# An antibody Fv against the ribonuclease P protein component

A phenylalanine at the end of a helix, close to two lysines, gives this site on the ribonuclease P protein component from Ignavibacteria its mix of aromatic surface and positive charge. All structures and changes in binding described here come from computation, with nothing measured at the bench.

Target: MKQFGLSTVEKLKRRNEIKKVISFGTTIFSADKKIKAIYFVEENQEKTAVKITPAVFKKLGCAVWRNRIKRLIRESYRLNKHELILKSTRKKKDLKIIFSPQNINEKTNKHVKLDEILPGMLDVINKIKEKI

Starting Fv: VH: QVQLQQSDAELVKPGASVKISCKASGYNITSNFLHWVKQKPEQGLEWIGYIYAEAGLIKYNEKFKGKATLTADKSSSTAYMQLNSLTSEDSAVYFCKMDGPSYWGQGTTLTVSS VL: DIVMTQSQKFMSTSLGNRVSVTCKASQNVDDLFAWFQQKPGQSPKTLIYSANRRQSGVPDRFTGSGSGTDFTLTINNVQSEDLAEYFCQQVESDPYTFGGGTKLEIK

The predicted pose of the binder on its target:
């Protein structure tokens, strides 16, 4: 089943693109300390894109748990991406963003819900928007 | 924004061990990749490895496996590099470096002398 | 290991001149590449990341170019404070190797 709300051009998938974000990107945290984002900005006069991926490391929980966190991150982004995409287009900026849970793991947060992820996601999306 | 403070210079004898610290202000050092880099006085830089403690990721340059051990403590926001079985070849300045964007510690000078 | 070669260990120039520091990778590193400046007794400072992007606070007289295997740091209008050693680094694969350095001196 295709991921709802994110097209192929919105997915950050290439190894070297991910390494570029990790190595050279800017790291920010949500005020509630539940979300970390690393973002990389490029000037692009021709065409802009905002690409994102969740990163949930194996240490944090089992595969089912990790996939749920990834889905919640993607849904939170989808609900709040519009203003960021508009600004990136207006400013002629390409964005690559990695979102990770912060201070969240299966042992401490077994049944994570959208309302636990969404405020942190909105906060980091707004912080990125303000910087571009 | 982020500042990295390393422990003071060390003068040690061959065969000893030393533990160099790197403390972050601004956010917890365990929350991203922290690299360690060696510089001999008249030579270039060598990458030792990284630790990303919250992710459970540690990687070593093969050249430094067995020589260096990387750890971190979340409660104190401090990373450590232990160097074992010291010889004069280990005399160098050692830097910690945080990704995102790049922040460097001030360096810790290690002198191994009899 | 990817070998990073800076063929010039020393370079001399005069104030106001343009200089180029080169670095060659033994295999393709795309734009997973950075330039650092290190003044005597100081830690390195990132000048250029992703091959051609200036770090915040770096003067625009510093420019990076190249991709793949051949990289150049160009310093236009050299100033006295540019007296330093310049290192390249690849971050494509571990170990994340550095070049041997180029010391810039001013006549």
């Amino acid at each position: 089943m295709k991921q709802f709300g994110l097209s192929t051009v919105e997915k950050l998938k290439r190894r070297n693109e991910i390494k570029k974000v990790i190595s050279f990107g800017t790291t920010i945290f949500s005020a509630d300390k539940k979300i970390k984002a690393i973002y990389f900005v490029e000037e692009n006069q021709e065409k802009t894109a905002v690409k994102i991926t969740p990163a949930v490391f194996k240490k944090l929980g089992c595969a089912v748990w990790r996939n749920r966190i990834k889905r919640l991150i993607r849904e939170s982004y989808r609900l709040n991406k519009h203003e960021l995409i508009l600004k990136s287009t207006r400013k002629k900026k390409d964005l690559k963003i990695i979102f990770s849970p912060q201070n969240i793991n299966e042992k401490t947060n077994k049944h994570v819900k959208l309302d636990e992820i969404l405020p942190g996601m909105l906060d980091v999306i707004n912080k990125i928007k303000e910087k571009i | 924004q982020v500042q990295l403070q390393q422990s003071d210079a060390e003068l040690v004898k061959p065969g000893a061990s030393v533990k160099i610290s790197c403390k972050a202000s601004g956010y917890n050092i365990t929350s991203n990749f922290l690299h360690w880099v060696k510089q001999k006085p008249e030579q270039g830089l060598e990458w030792i490895g990284y630790i990303y403690a919250e992710a459970g990721l540690i990687k070593y340059n093969e050249k430094f496996k067995g020589k260096a051990t990387l750890t971190a403590d979340k409660s104190s926001s401090t990373a450590y590099m232990q160097l074992n079985s010291l010889t004069s070849e280990d005399s160098a300045v050692y830097f910690c470096k945080m990704d995102g964007p790049s922040y460097w510690g001030q360096g810790t000078t290690l002198t191994v002398s009899s | 290991d990817i070998v990073m070669t800076q063929s010039q260990k020393f370079m001399s120039t005069s104030l106001g001149n343009r200089v180029s520091v080169t670095c060659k990778a033994s295999q393709n590193v795309d734009d997973l590449f950075a330039w650092f400046q290190q003044k005597p007794g100081q830690s390195p400072k990132t000048l250029i990341y992703s091959a051609n992007r200036r770090q915040s606070g770096v003067p625009d007289r510093f420019t990076g170019s190249g991709s793949g295997t051949d990289f150049t740091l160009t310093i236009n209008n050299v100033q006295s404070e540019d007296l330093a050693e310049y290192f390249c680094q690849q971050v494509e694969s571990d170990p994340y190797t550095f070049g041997g350095g180029t010391k810039l001196e001013i006549k």

Numbering is sequential along each chain. Each candidate is compared with the parent sequence, the best design up to that point.

## 1. Heavy 101, light 49 and 91

Heavy Pro101→Glu, light Tyr49→Leu and light Val91→Tyr come out behind in the prediction. The original residues rest against target Thr26, Phe24, Phe40 and Ser23. The variant settles into a different pose without those contacts, and light Tyr91 meets target Arg90 instead.

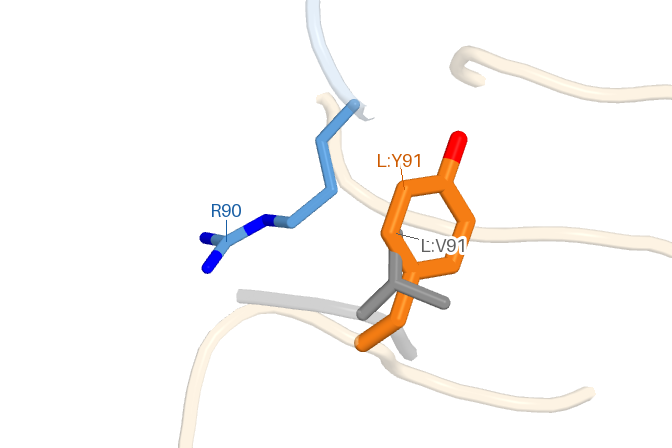
Light Val91→Tyr beside target Arg90, with the old binder laid onto the new pose (old side chain gray, new orange, target blue). These views use one predicted model apiece and draw its polar contacts as dashes; only those that persist from model to model count as bonds in the text.

## 2. Heavy 99, light 32 and 92

The calculation strongly disfavors heavy Asp99→Val, light Leu32→Glu and light Glu92→Trp. No reliable pose emerges. In the parent, light Leu32 lies against target Asn16, Lys19 and Lys20, while light Glu92 pairs with target Arg15. Disturbing the packing and the charge pair together may be too much.

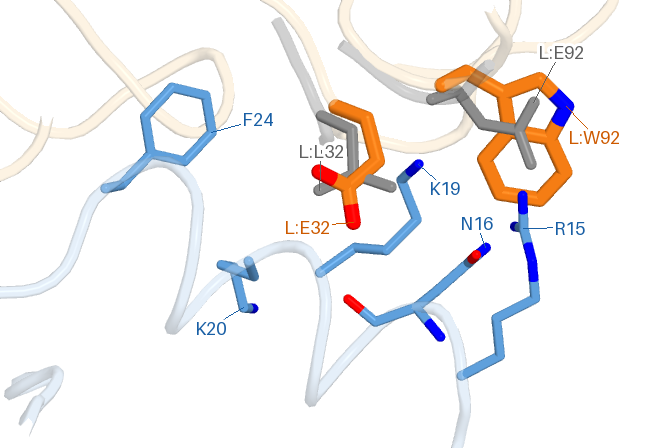
Light Leu32→Glu and Glu92→Trp, laid onto the parent's pose near target Arg15, Asn16, Lys19 and Lys20.

## 3. Heavy 27, 54 and 55

Heavy Tyr27→Leu, Glu54→Arg and Ala55→Ile are expected to reduce affinity sharply. The parent's residues contact target Phe29, Gln102 and Phe57, respectively, but the variant cannot be placed with confidence. Arginine near target Lys36 and Lys59 could plausibly be repelled.

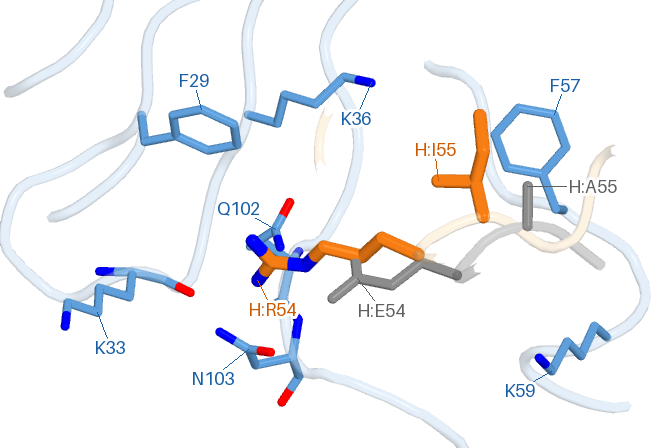
Heavy Ala55→Ile and Glu54→Arg, laid onto the parent's pose near target Lys36, Phe57, Lys59 and Gln102.

## 4. Heavy 52, light 31 and 33

With heavy Tyr52→Ala, light Asp31→Asn and light Phe33→Leu, the candidate falls far behind in the prediction. Its pose is uncertain. Alanine cannot reproduce heavy Tyr52's hydrogen bond to target Lys36 or its cover of Phe57, and neutral asparagine cannot keep light Asp31's salt bridge to target Lys20.

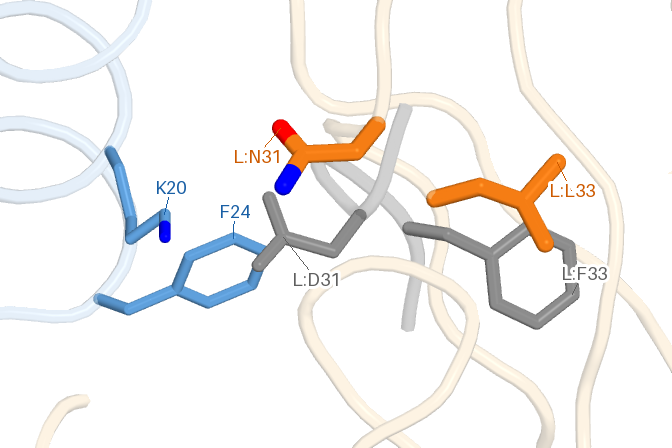
Light Asp31→Asn and Phe33→Leu with target Lys20 and Phe24.

## 5. Heavy 32 and 53, light 53

Heavy Asn32→Phe, heavy Ala53→Gln and light Arg53→Lys are expected to enhance affinity greatly. In CDR-H1, Phe32 trades hydrogen bonds to target Thr27 and Lys36 for packing against Thr27 and Phe29, a strand surface that seems to suit a ring. Heavy Gln53 keeps the backbone hydrogen bond to target Lys59.

Light Lys53 stays on target Phe40 and exchanges a hydrogen bond to the Val41 backbone for a salt bridge with Glu42. Heavy Glu54 also gains a salt bridge to target Lys36. No substitution can be credited alone, and all three enter the parent sequence.

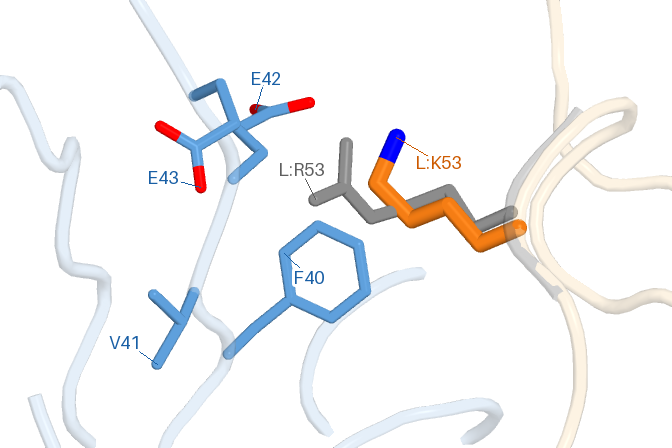
Light Arg53→Lys with target Phe40, Val41 and Glu42.

## 6. Heavy 33, 55 and 99

The calculation favors heavy Phe33→Tyr, Ala55→Gly and Asp99→Thr. Tyr33 keeps a ring on target Ile22, while Gly55 and Thr99 loosen contact with target Phe57 and Ser23, respectively. These contacts do not explain the gain, though glycine may let CDR-H2 bend more easily. All three are carried forward.

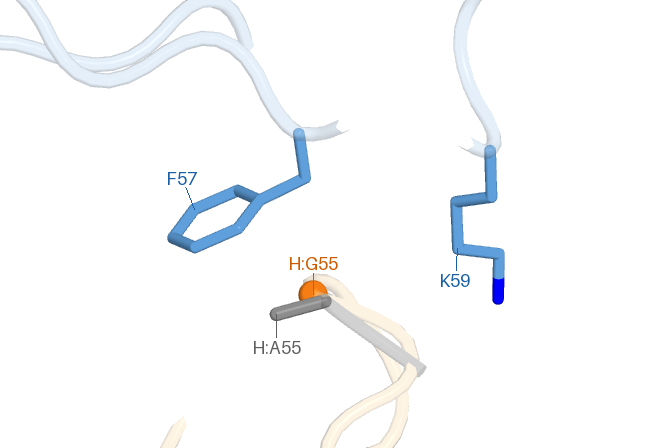
Heavy Ala55→Gly with target Phe57 and Lys59.

## 7. Heavy 27 and 32, light 30 and 32

A large drop in affinity is expected from heavy Tyr27→Ile, heavy Phe32→Thr, light Asp30→Asn and light Leu32→Pro. The model finds no dependable pose. Two rings that cover target Phe29 disappear together, and both light substitutions alter residues touching target Asn16, so both sides of the interface probably suffer.

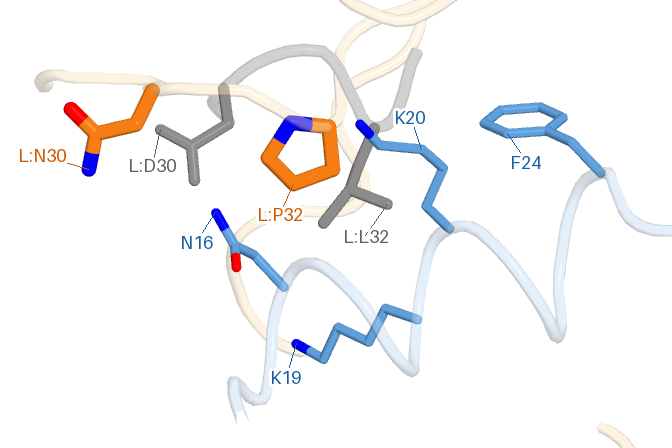
Light Leu32→Pro and Asp30→Asn with target Asn16, Lys19 and Lys20.

## 8. Heavy 52 and 55, light 49 and 96

Heavy Tyr52→Leu, heavy Gly55→Val, light Tyr49→Met and light Tyr96→Asn are disfavored by the calculation. Heavy Leu52 only grazes target Lys36 and Phe57, although heavy Val55 now rests on the latter. Light Met49 reaches target Phe24 but misses Phe40, and light Asn96 loses the hydrogen bond to target Lys19. Heavy backbone bonds to target Thr27 and Lys59 also vanish. The replacements apparently cannot match tyrosine's broad ring and hydroxyl.

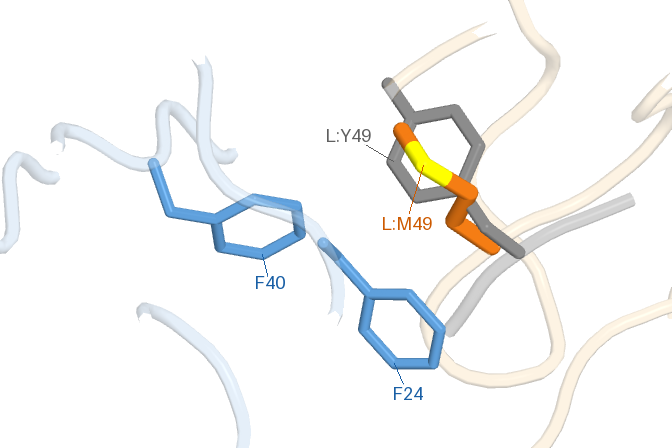
Light Tyr49→Met with target Phe24 and Phe40.

## 9. Heavy 27, light 32, 49 and 93

The prediction puts heavy Tyr27→Gly with light Leu32→Phe, Tyr49→Trp and Ser93→Val far behind. Heavy Gly27 leaves target Phe29, and light Val93 loses a faint contact. The larger light Phe32 and Trp49 keep their predecessors' partners, yet hydrogen bonds from heavy Gly100 to target Thr27 and light Asp30 to target Asn16 are lost. The added bulk may shift the fit.

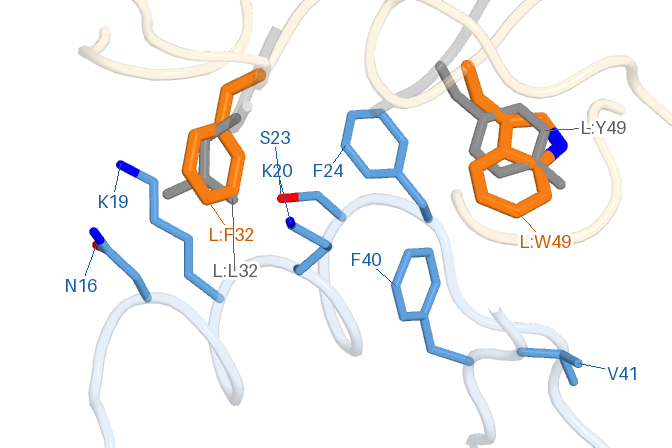
Light Leu32→Phe and Tyr49→Trp with target Asn16, Lys19, Lys20, Phe24 and Phe40.

## 10. Heavy 33, 55 and 99, light 31

Heavy Tyr33→Asn, Gly55→Thr and Thr99→Ile, together with light Asp31→Trp, are strongly disfavored by the calculation. Heavy Asn33 hardly reaches target Ile22, and light Trp31 lies against target Asn16 and Lys20 without the salt bridge. Heavy Thr55 and Ile99 add packing on target Phe57 and Ser23, but heavy Tyr52 slips off Phe57. The new packing seems a poor exchange for a ring and a charge pair.

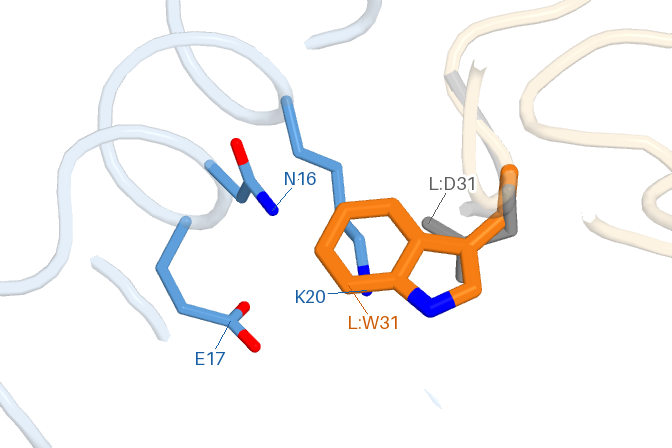
Light Asp31→Trp with target Asn16 and Lys20.

## 11. Heavy 31 and 100, light 33 and 92

Heavy Ser31→Asp, heavy Gly100→Asn, light Phe33→Leu and light Glu92→Val leave predicted affinity about level. Heavy Asp31 keeps serine's contacts, and light Leu33 remains peripheral. Heavy Asn100 adds hydrogen bonds to the target backbone at Ile22 and Gly25. Meanwhile light Val92 gives up target Arg15, heavy Tyr27 leaves target Phe29, and heavy Glu54 loses its polar contacts. Gains and losses may cancel, and the parent sequence stays.

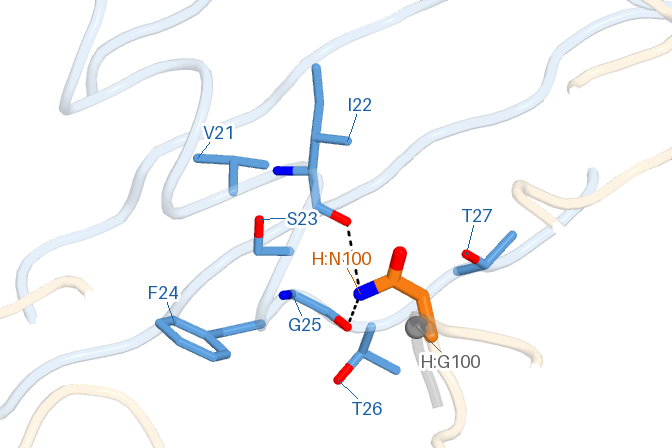
Heavy Gly100→Asn with target Ile22, Gly25 and Thr27.

## 12. Light 30, 49 and 93

Light Asp30→Tyr, Tyr49→Phe and Ser93→Asp are expected to reduce affinity. Phe49 still covers target Phe24 and Phe40, and Asp93 gains a salt bridge to target Arg15. Tyr30, however, loses the hydrogen bond to target Asn16. That is the clearest loss, though the missing hydroxyl at light 49 could also matter.

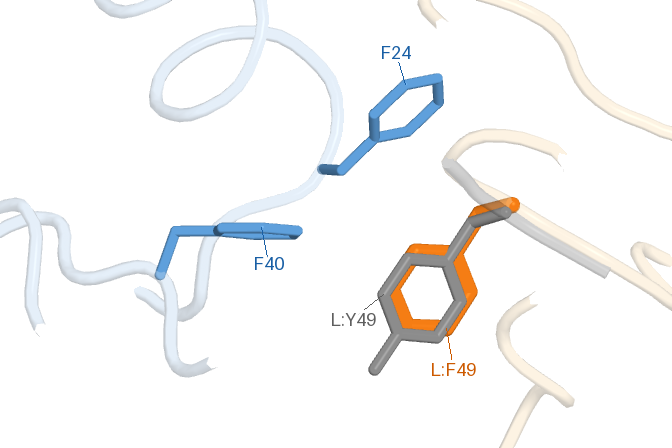
Light Tyr49→Phe with target Phe24 and Phe40.

## 13. Heavy 31, 53, 54 and 100

Heavy Ser31→Asp, Gln53→Glu, Glu54→Gly and Gly100→Pro come out ahead in the prediction. Asp31 preserves the contacts with target Phe29, Lys36 and Gln102. Glu53 adds a salt bridge to target Lys59, while Gly54 gives up bonds to target Lys36 and Gln102.

In CDR-H3, Pro100 nestles against target Ile22, Gly25 and Ile38 and retains one backbone hydrogen bond to Thr27. Its compact ring probably fills this nonpolar niche while stiffening the loop. All four join the parent sequence.

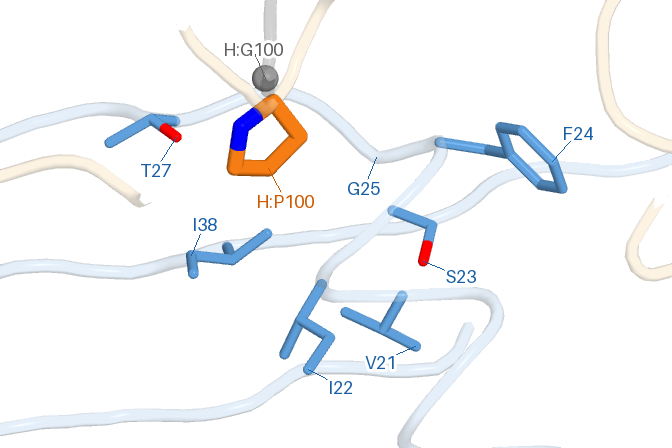
Heavy Gly100→Pro with target Ile22, Gly25, Thr27 and Ile38.

## 14. Heavy 55, 56 and 100

For heavy Gly55→Asp, Gly56→Arg and Pro100→Phe, the expected affinity is much lower. Asp55 touches target Phe57, but Arg56 puts positive charge beside target Lys59. Phe100 abandons proline's contacts for target Phe24, which light Ala34 no longer touches. The phenyl ring is probably too large for the niche.

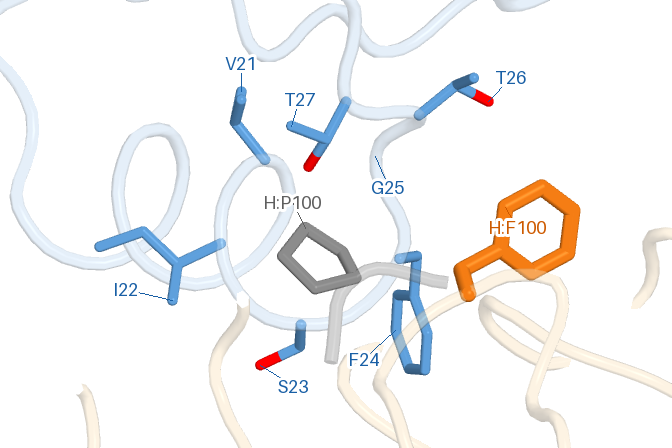
Heavy Pro100→Phe with target Ile22, Phe24, Gly25 and Thr27.

## The resulting design

Candidate 13 is the best overall, combining its substitutions with those of candidates 5 and 6. It has a confidently modelled interface and comes out far ahead of the start in the prediction.

Final Fv: VH: QVQLQQSDAELVKPGASVKISCKASGYNITDFYLHWVKQKPEQGLEWIGYIYEGGGLIKYNEKFKGKATLTADKSSSTAYMQLNSLTSEDSAVYFCKMTPPSYWGQGTTLTVSS VL: DIVMTQSQKFMSTSLGNRVSVTCKASQNVDDLFAWFQQKPGQSPKTLIYSANKRQSGVPDRFTGSGSGTDFTLTINNVQSEDLAEYFCQQVESDPYTFGGGTKLEIK

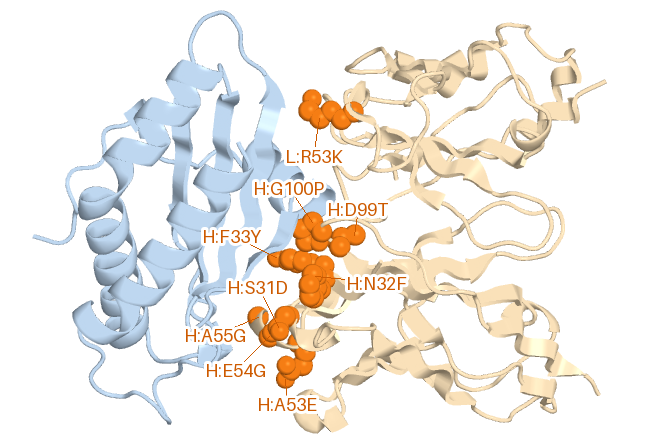
The final complex, with the target pale blue, the binder pale orange and side chains that differ from the start as orange spheres.

## What the target wants

Substitutions always come in groups here, so preferences at single positions are inferences. The predictions favor aromatic cover for the target's nonpolar patches: heavy Tyr27 and Phe32 on Phe29, heavy Tyr33 on Ile22, heavy Tyr52 on Phe57, and light Tyr49 on Phe24 and Phe40. A compact proline suits heavy 100, and leucine suits light 32 against the target helix.

Around this packing, they favor matched polar partners: heavy Glu53 for target Lys59, light Asp31 for target Lys20, light Lys53 for target Glu42, and light Asp30 for target Asn16. Light Glu92's pairing with target Arg15 appears more negotiable.

The calculation disfavors candidates that strip away the aromatic rings, enlarge heavy 55, put phenylalanine at heavy 100, or bring arginine into CDR-H2 near the target's lysines.